Side-chain substitutions in a nanobody against UmuD

A tryptophan on a beta strand, with a tyrosine, a methionine and several valines nearby, marked the largely hydrophobic site examined here. The target was the SOS response protein UmuD from Acetobacteraceae, and the binder was a nanobody. Nothing below was measured; all structures and outcomes were computed.

Target sequence: MGSYTGGNTTGFVSPAGDSLEGPIDLSEILDLRRPSRYPVRVAGDALASRGILSGDILIADAATPPAPGKVAVVMLAGDVLVAQLAWRNGQWQLLSGRAGTEPLPVEGDDAEIWAVITGLVRTQV

Starting nanobody: QLQLVESGGGLVQAGGSMRLSCAASRNIDFDVVGWHRQAPGKQRELVAKIWIPYTSYADSVKGRFTISRDNTKNTVYLQMNSLKVEDTAVYYCAAEPEPGGPAYWGQGTQVTVSS

Folding the sequences together gives this model.
Amino acid sequence: MGSYTGGNTTGFVSPAGDSLEGPIDLSEILDLRRPSRYPVRVAGDALASRGILSGDILIADAATPPAPGKVAVVMLAGDVLVAQLAWRNGQWQLLSGRAGTEPLPVEGDDAEIWAVITGLVRTQV
Amino acid sequence: QLQLVESGGGLVQAGGSMRLSCAASRNIDFDVVGWHRQAPGKQRELVAKIWIPYTSYADSVKGRFTISRDNTKNTVYLQMNSLKVEDTAVYYCAAEPEPGGPAYWGQGTQVTVSS
């Protein structure tokens, strides 16, 4: 049996191909036992251009270093925010998912990138 | 629906200590939880926030106040040490189930620091 190649479906890659690894364990795949990893609930559509929708659960990791393009949990001006990072002009900026909204610089005495998003779980398709 | 109940406020002399509690009606271990205060004639201001394992404090309370949580009791605390008269305010607990989303507020507890 070859894989199905039609446009209506996708193929599967079995993790148990030539091995005896057993069933898929989401806690292992998402590395949820690490003490640095935390769930984050998403409200609104600010990250919809990244495929992140309201009701999604993101996996944040405090031990993953920030990098341009990553989504992060950020303390800024007394608010805890979830936003996409950019590196511009020697500093981090938070990109807006809304048209016409300027990026926010990550600066000031209390500004801090706390954790980087490493995974996503969607329970309603 | 999330309900928050503050307790632990009262009258204390300057230099004293007090611990406020914020009890939640459900698990809030992954919510963004904060303490705010409002003194008479002033706008409400952030005092401290906690989101596992991170904390943030207003400059006016750094080194004197500590926010913490008890994972087994759905409760967040504010330990206030070296209290000053200017710490007199109504203290409110707030929780955000989604960062940047709507907050749920408690009714507040009065803290009065006498000289």
């Amino acid at each position: 049996m070859g894989s199905y190649t039609g446009g209506n479906t996708t193929g599967f890659v079995s993790p148990a191909g030539d091995s005896l690894e057993g069933p898929i364990d989401l806690s292992e795949i998402l590395d949820l036992r690490r003490p640095s990893r935390y769930p984050v609930r998403v409200a609104g559509d600010a990250l919809a251009s990244r495929g992140i929708l309201s009701g999604d659960i993101l996996i944040a990791d405090a031990a993953t270093p920030p990098a341009p393009g990553k989504v992060a949990v950020v303390m800024l001006a007394g608010d805890v925010l979830v936003a996409q990072l950019a590196w511009r002009n020697g500093q981090w900026q938070l990109l807006s998912g809304r048209a016409g909204t300027e990026p926010l610089p990550v600066e000031g005495d209390d500004a801090e990138i706390w954790a980087v998003i490493t995974g996503l779980v969607r329970t309603q398709v | 629906q999330l309900q928050l109940v503050e307790s632990g406020g009262g009258l204390v002399q300057a230099g004293g200590s007090m611990r406020l509690s914020c009890a939640a009606s459900r698990n809030i271990d992954f919510d963004v939880v904060g303490w705010h205060r409002q003194a008479p004639g002033k706008q409400r201001e952030l005092v401290a926030k906690i989101w596992i394992p991170y904390t943030s404090y207003a400059d006016s309370v750094k080194g004197r106040f500590t926010i913490s949580r008890d994972n087994t009791k759905n409760t967040v605390y504010l330990q206030m040490n070296s209290l000053k008269v200017e710490d007199t305010a109504v203290y409110y607990c707030a929780a955000e189930p989604e960062p940047g989303g709507p907050a749920y507020w408690g009714q507040g507890t009065q803290v009065t620091v006498s000289s």

Numbering runs sequentially along each chain, without an antibody scheme. In the starting model, the binder's CDR2 lay against target W114, Y38 and M75, its CDR3 met target V40 to A43, V80 and V82, and its CDR1 touched target P39 and V80. Each variant was made from the best design so far, called the template, and all substitutions were in the binder.

Against the template, the variant with Y to I at position 54 lost on predicted affinity. In CDR2, Y54 had rested on target A62 and W114 and hydrogen-bonded to the W114 backbone. The variant could not be placed reliably, but a branched aliphatic group probably covered the tryptophan less well than a flat ring.

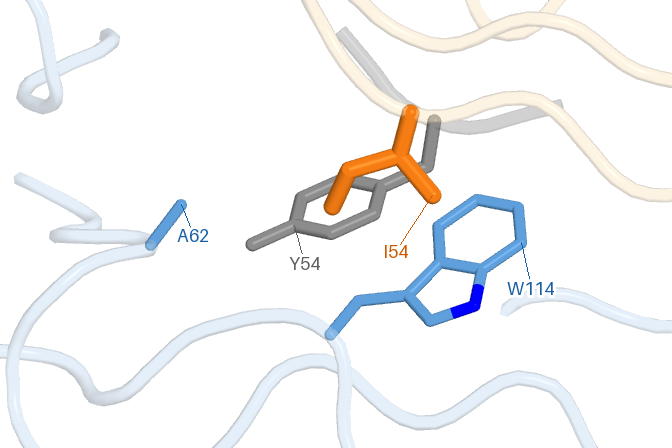
Y to I at position 54 beside target A62 and W114, with the old side chain gray, the new one orange and target residues blue. Each close-up shows one of several predicted models, with close polar atoms joined by dashes; the text counts only contacts that most of the models share.

For V to L at position 32 with I to Q at position 52, predicted affinity diminished. Binder V32 had touched target V80, and binder I52 target Y38. No dependable pose emerged, so the cost of a polar amide beside that ring remained conjecture.

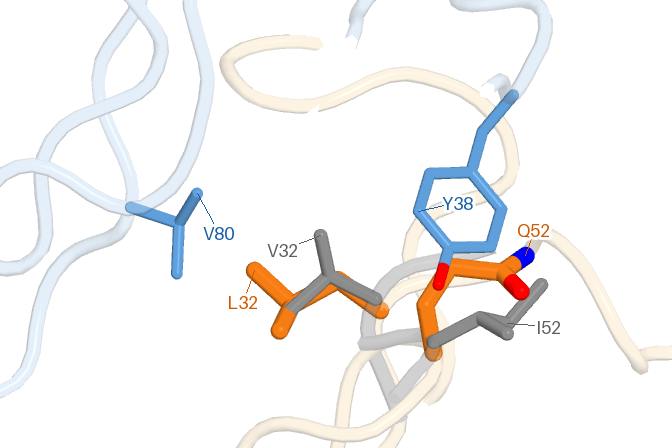
V to L at position 32 and I to Q at position 52, with target Y38 and V80.

Next came I to R at position 52 with G to N at position 100, which reduced modelled binding and left the pose uncertain. Binder I52 had leaned on target Y38, while G100 in CDR3 had shared a backbone hydrogen bond with target V80. Either the new charge or a side chain at that close approach could have interfered.

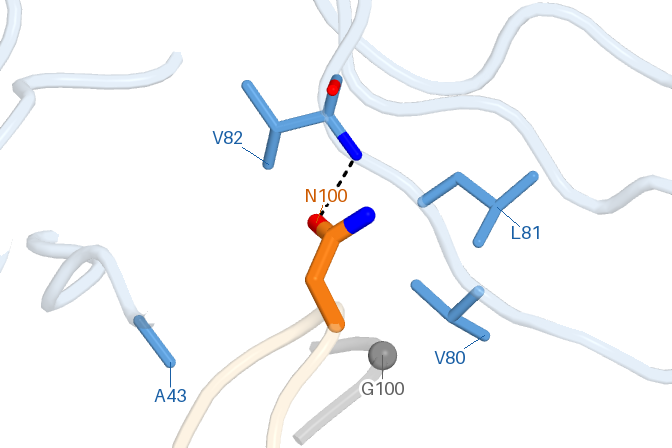
G to N at position 100, with target A43, V80, L81 and V82.

With P to I at position 53 and P to N at position 99, predicted binding weakened. Binder P53 had met target Y38, and binder P99 had nestled among target V40, V80 and V82. The new arrangement was unresolved, though asparagine seemed a poor match for valines, whose side chains offer no hydrogen bonds.

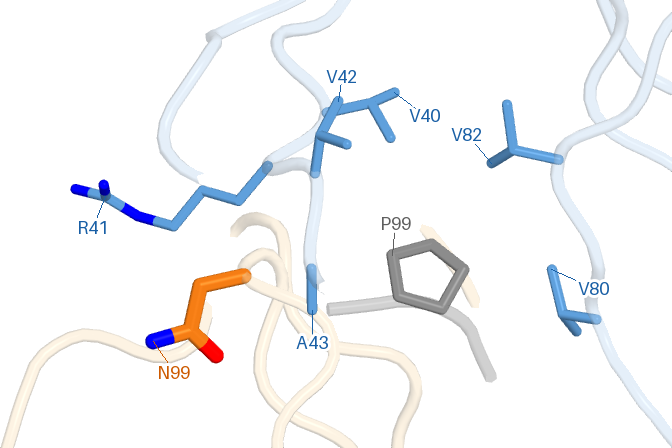
P to N at position 99, laid onto the template's pose near target V40, V80 and V82.

The variant with S to T at position 56 was predicted to perform better than the template, and replaced it. Both CDR2 side chains touched target M75, so the contacts did not explain the gain. Threonine's extra methyl group may have fitted the methionine more snugly or steadied the local backbone.

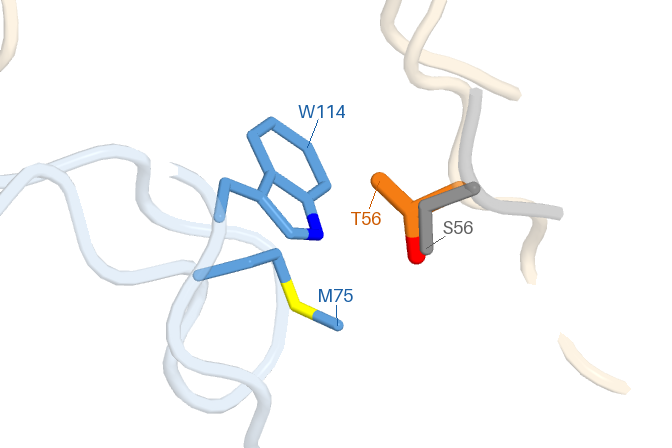
S to T at position 56, with target M75 and W114.

The computed consequence of E to W at position 98 was greatly weakened binding. In CDR3, E98 had lain along target R41, V42 and A43. The variant had no trustworthy pose; perhaps the bulky indole could not fit along that stretch.

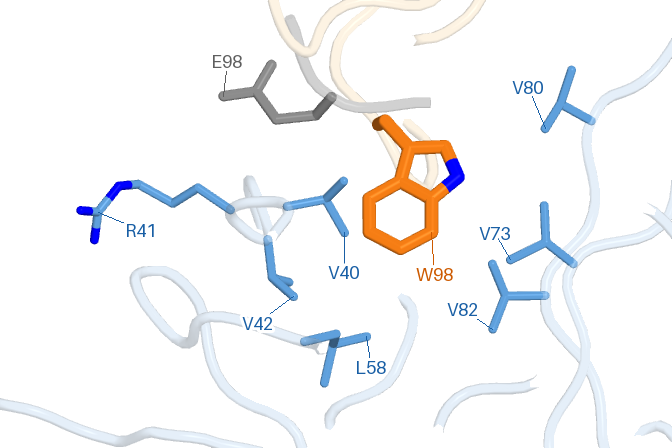
E to W at position 98, with target V40, R41, V42 and their neighbours.

Against the template, K to S at position 49 with T to W at position 56 lost heavily on predicted affinity. Binder K49 had hydrogen-bonded to the target G78 backbone and formed a salt bridge with target D79, while binder T56 touched target M75. Serine was probably too short for those bonds and tryptophan possibly too large, but no reliable model distinguished these explanations.

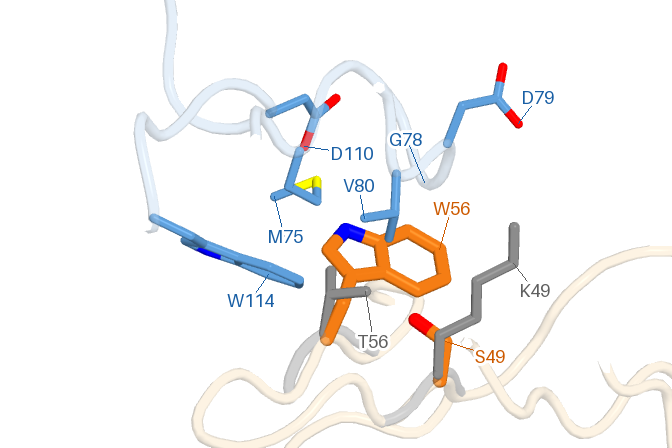
K to S at position 49 and T to W at position 56, laid onto the template's pose near target M75, G78 and D79.

For F to Y at position 30 with Y to F at position 54, predicted affinity improved, and both entered the template. In CDR1, Y30 kept contact with target P39 but gave up target Y38. Binder F54 still covered target A62 and W114 without the hydrogen bond, suggesting that the ring mattered more than its hydroxyl. A like-charge approach between binder D59 and target D110 also disappeared. Neither substitution could be credited alone.

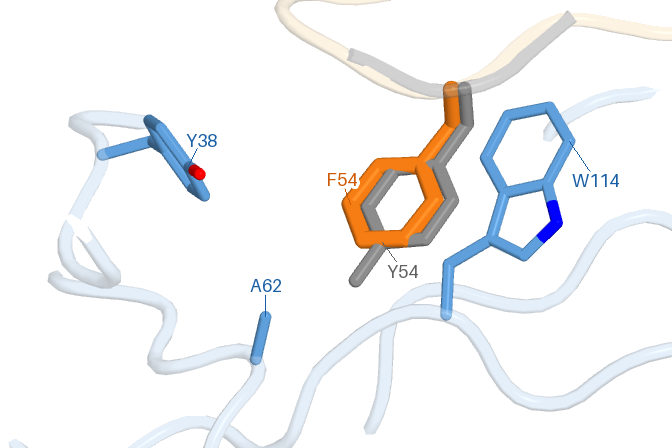
Y to F at position 54, with target Y38, A62 and W114.

When G to H at position 100 was examined, modelled binding fell sharply. The binder's glycine had bonded backbone to backbone with target V80, and histidine, like asparagine earlier, gave no convincing pose. This spot probably needed glycine's small size or flexibility.

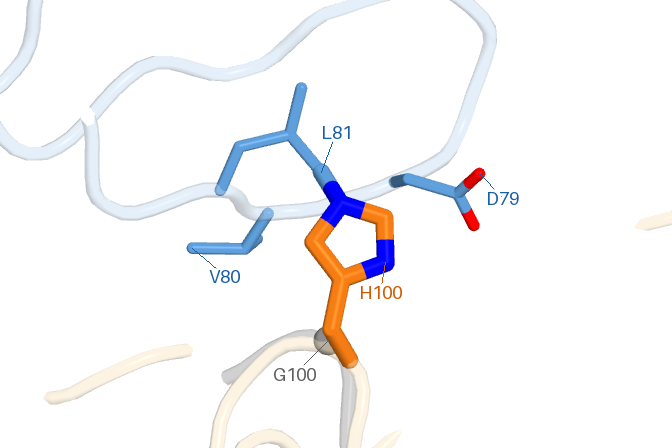
G to H at position 100, with target D79, V80 and L81.

With T to I at position 56 and P to I at position 99, predicted binding held steady, so the template stayed. Binder I56 added target G78 to its contacts with M75 and W114. Binder I99 kept the target valines, reached L81 and formed backbone hydrogen bonds with R41 and A43, while binder G100 lost its bond to target V80. The added contacts brought no clear net benefit.

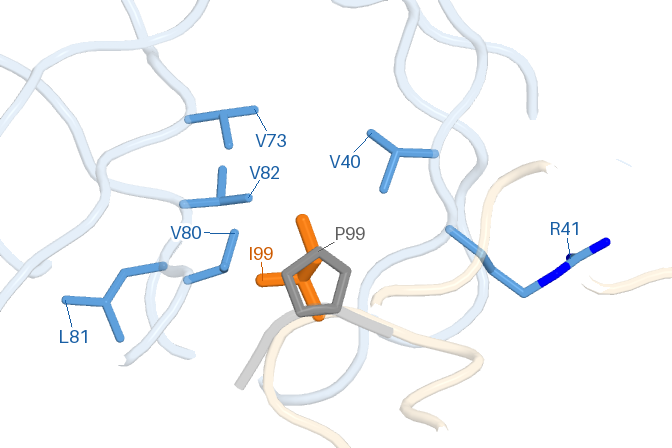
P to I at position 99, with target V40, R41, V80, L81 and V82.

The variant pairing I to A at position 52 with P to I at position 99 performed better in the predictions and became the template. Binder A52 still touched target Y38, and binder W51 gained target A60, although binder D59 again neared target D110. Binder I99, which has the backbone NH that proline lacks, again bonded to target R41 and A43 as the G100 bond vanished. The smaller alanine may have let CDR2 settle, but neither substitution was tested alone.

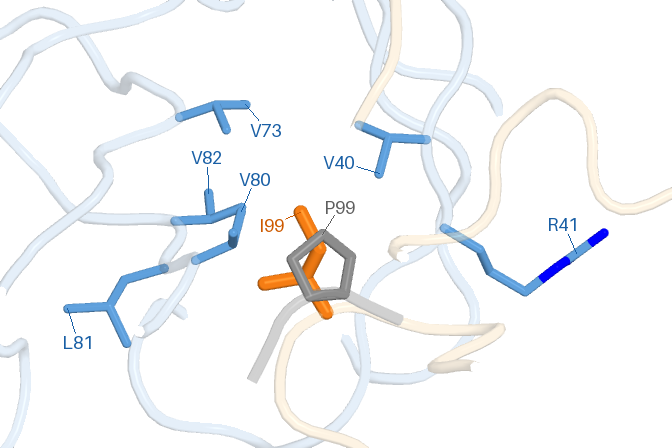
P to I at position 99, among target V40, R41, V73 and V80 to V82.

The expected consequence of V to I at position 32 with E to S at position 98 was preserved binding, and neither was kept. Binder I32 stayed on target V80, while binder S98 held target R41 and V42 but lost A43. The glutamate's charge therefore seemed dispensable.

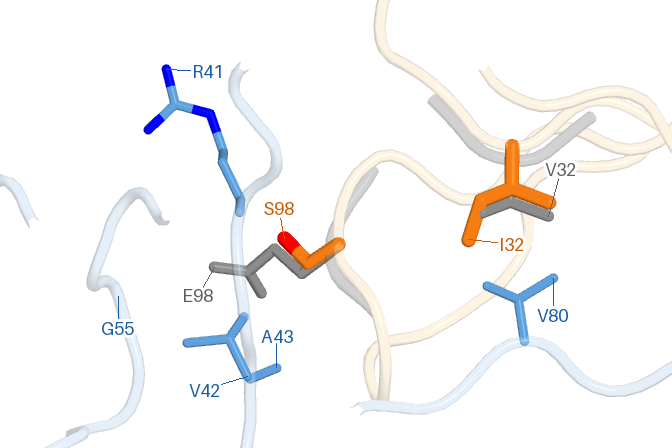
V to I at position 32 and E to S at position 98, with target R41, V42, A43 and V80.

Against the template, K to Y at position 49 with F to V at position 54 lost by a wide margin on predicted affinity. Binder Y49 kept the bond to target G78 and added M75, V80 and W114, but binder V54 no longer reached target A62. Among other shifts, binder T56 left target M75. Crowding by the tyrosine or loss of the ring at 54 could have been responsible.

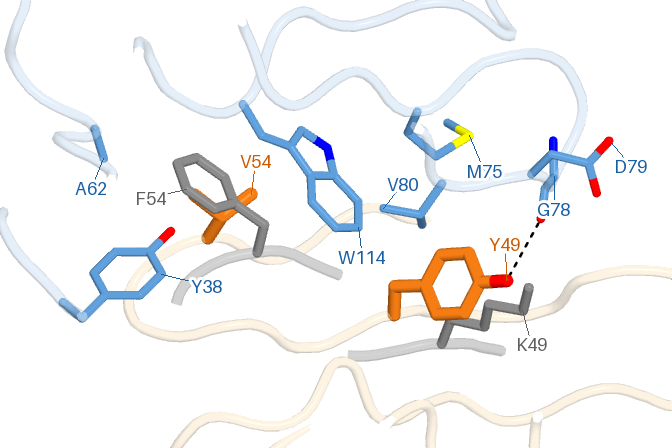
K to Y at position 49 and F to V at position 54, with target A62, M75, G78 and W114.

For P to F at position 53 with F to L at position 54, computed affinity declined. Binder F53 touched target Y38 as proline had, whereas binder L54 retained target W114 but lost A62. Hydrophobicity alone apparently could not replace the ring's shape and reach.

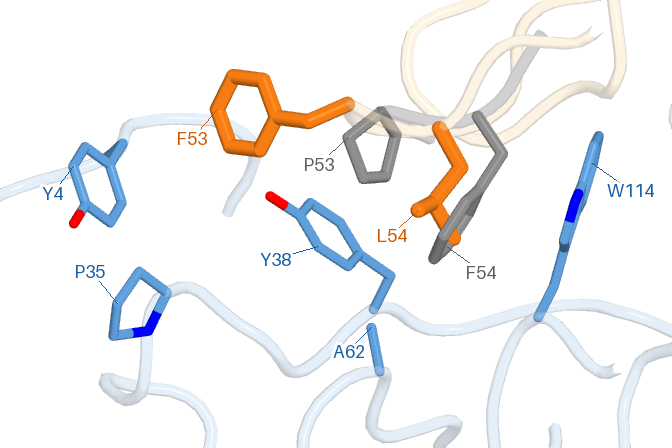
P to F at position 53 and F to L at position 54, with target Y38, A62 and W114.

Next, F to V at position 54 with T to M at position 55 greatly diminished predicted binding. Binder V54 again missed target A62, binder M55 lost threonine's faint contact with target W114, and binder W51 slipped off target V73. The recurrence cast suspicion on valine without isolating it.

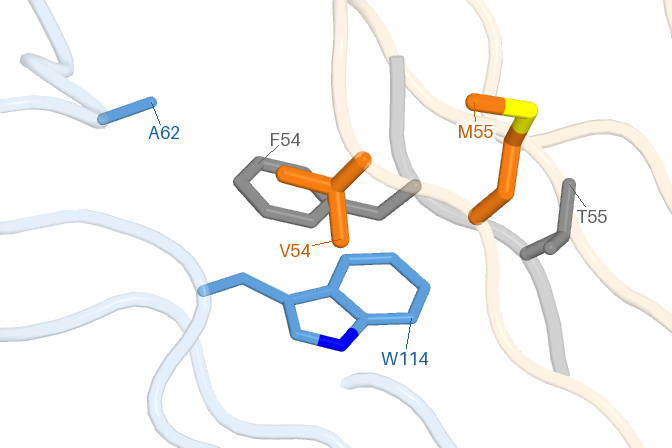
F to V at position 54 and T to M at position 55, with target A62 and W114.

With W to R at position 51 and P to L at position 97, modelled binding weakened severely. Binder W51 had sat among target Y38, V40, A60, V73, W114 and A115, of which arginine kept only Y38 and W114. Binder A52 also lost target Y38. Position 97 merely grazed target R41 either way, so the likelier cause was exchanging a large ring for a charge in a hydrophobic pocket.

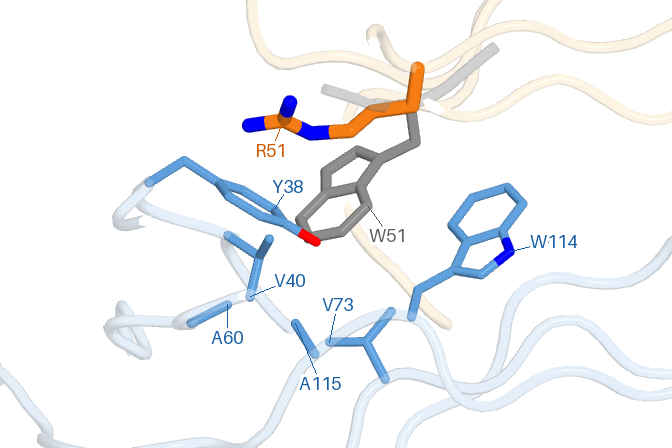
W to R at position 51, with target Y38, V40, A60, V73, W114 and A115.

The variant with P to I at position 53 alone was predicted to perform on par with the template, and was not adopted. Isoleucine only brushed target Y38, where proline had packed. That tolerance pointed to N99 as the problem in the earlier pairing, although the template had since changed.

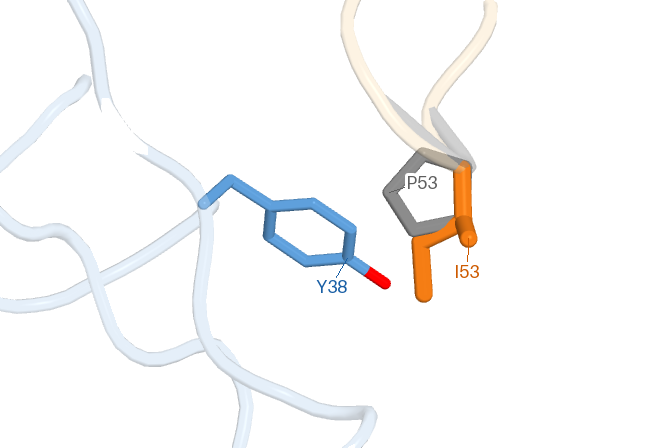
P to I at position 53, with target Y38.

The computed result of V to L at position 32 with P to A at position 97 was preserved binding, leaving the template unchanged. Binder L32 still met target V80, and binder A97, like proline, scarcely reached target R41. By inference, Q52 had been the likelier liability when L32 first appeared.

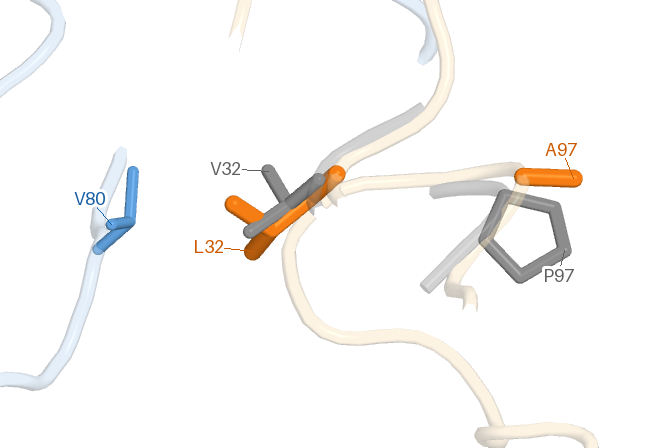
V to L at position 32 and P to A at position 97, with target V80.

Against the template, T to L at position 55 with I to V at position 99 tied on predicted affinity and was not carried forward. Position 55 remained at the fringe of target W114. Binder V99 reproduced isoleucine's packing and backbone bonds, suggesting that either branched side chain suited the target's valines.

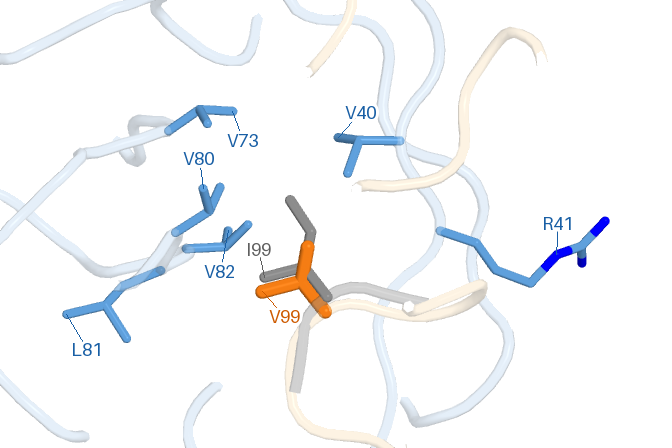
I to V at position 99, with target V40, R41, V80, L81 and V82.

The best design overall thus carried Y30, A52, F54, T56 and I99, and was predicted to bind far better than the start, with a confidently modelled interface.

Final nanobody: QLQLVESGGGLVQAGGSMRLSCAASRNIDYDVVGWHRQAPGKQRELVAKIWAPFTTYADSVKGRFTISRDNTKNTVYLQMNSLKVEDTAVYYCAAEPEIGGPAYWGQGTQVTVSS

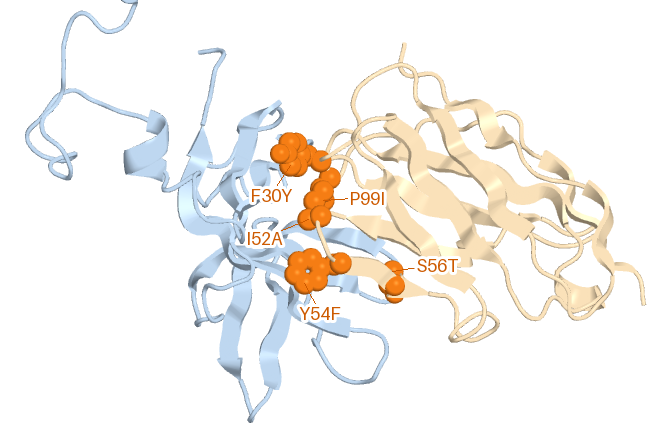
The final complex, with the target pale blue, the binder pale orange and side chains that differ from the start as orange spheres.

For this target, the predictions favored a binder with an aromatic CDR2 core: W51 in the hydrophobic pocket and a ring at 54 spanning target A62 and W114. Around it they favored threonine at 56 against target M75, lysine at 49 reaching the target G78 backbone, and a nonpolar residue at 52, where alanine sufficed. In CDR3 they favored isoleucine or valine at 99 among the target's valines, followed by glycine at 100. Binder positions 32, 53, 55 and 97 tolerated some change, and 98 accepted serine. The choices to avoid, some inferred only from paired substitutions, were charge at 51, polar groups at 52 or 99, aliphatic residues at 54, tryptophan at 56 or 98, and replacements for K49 or G100.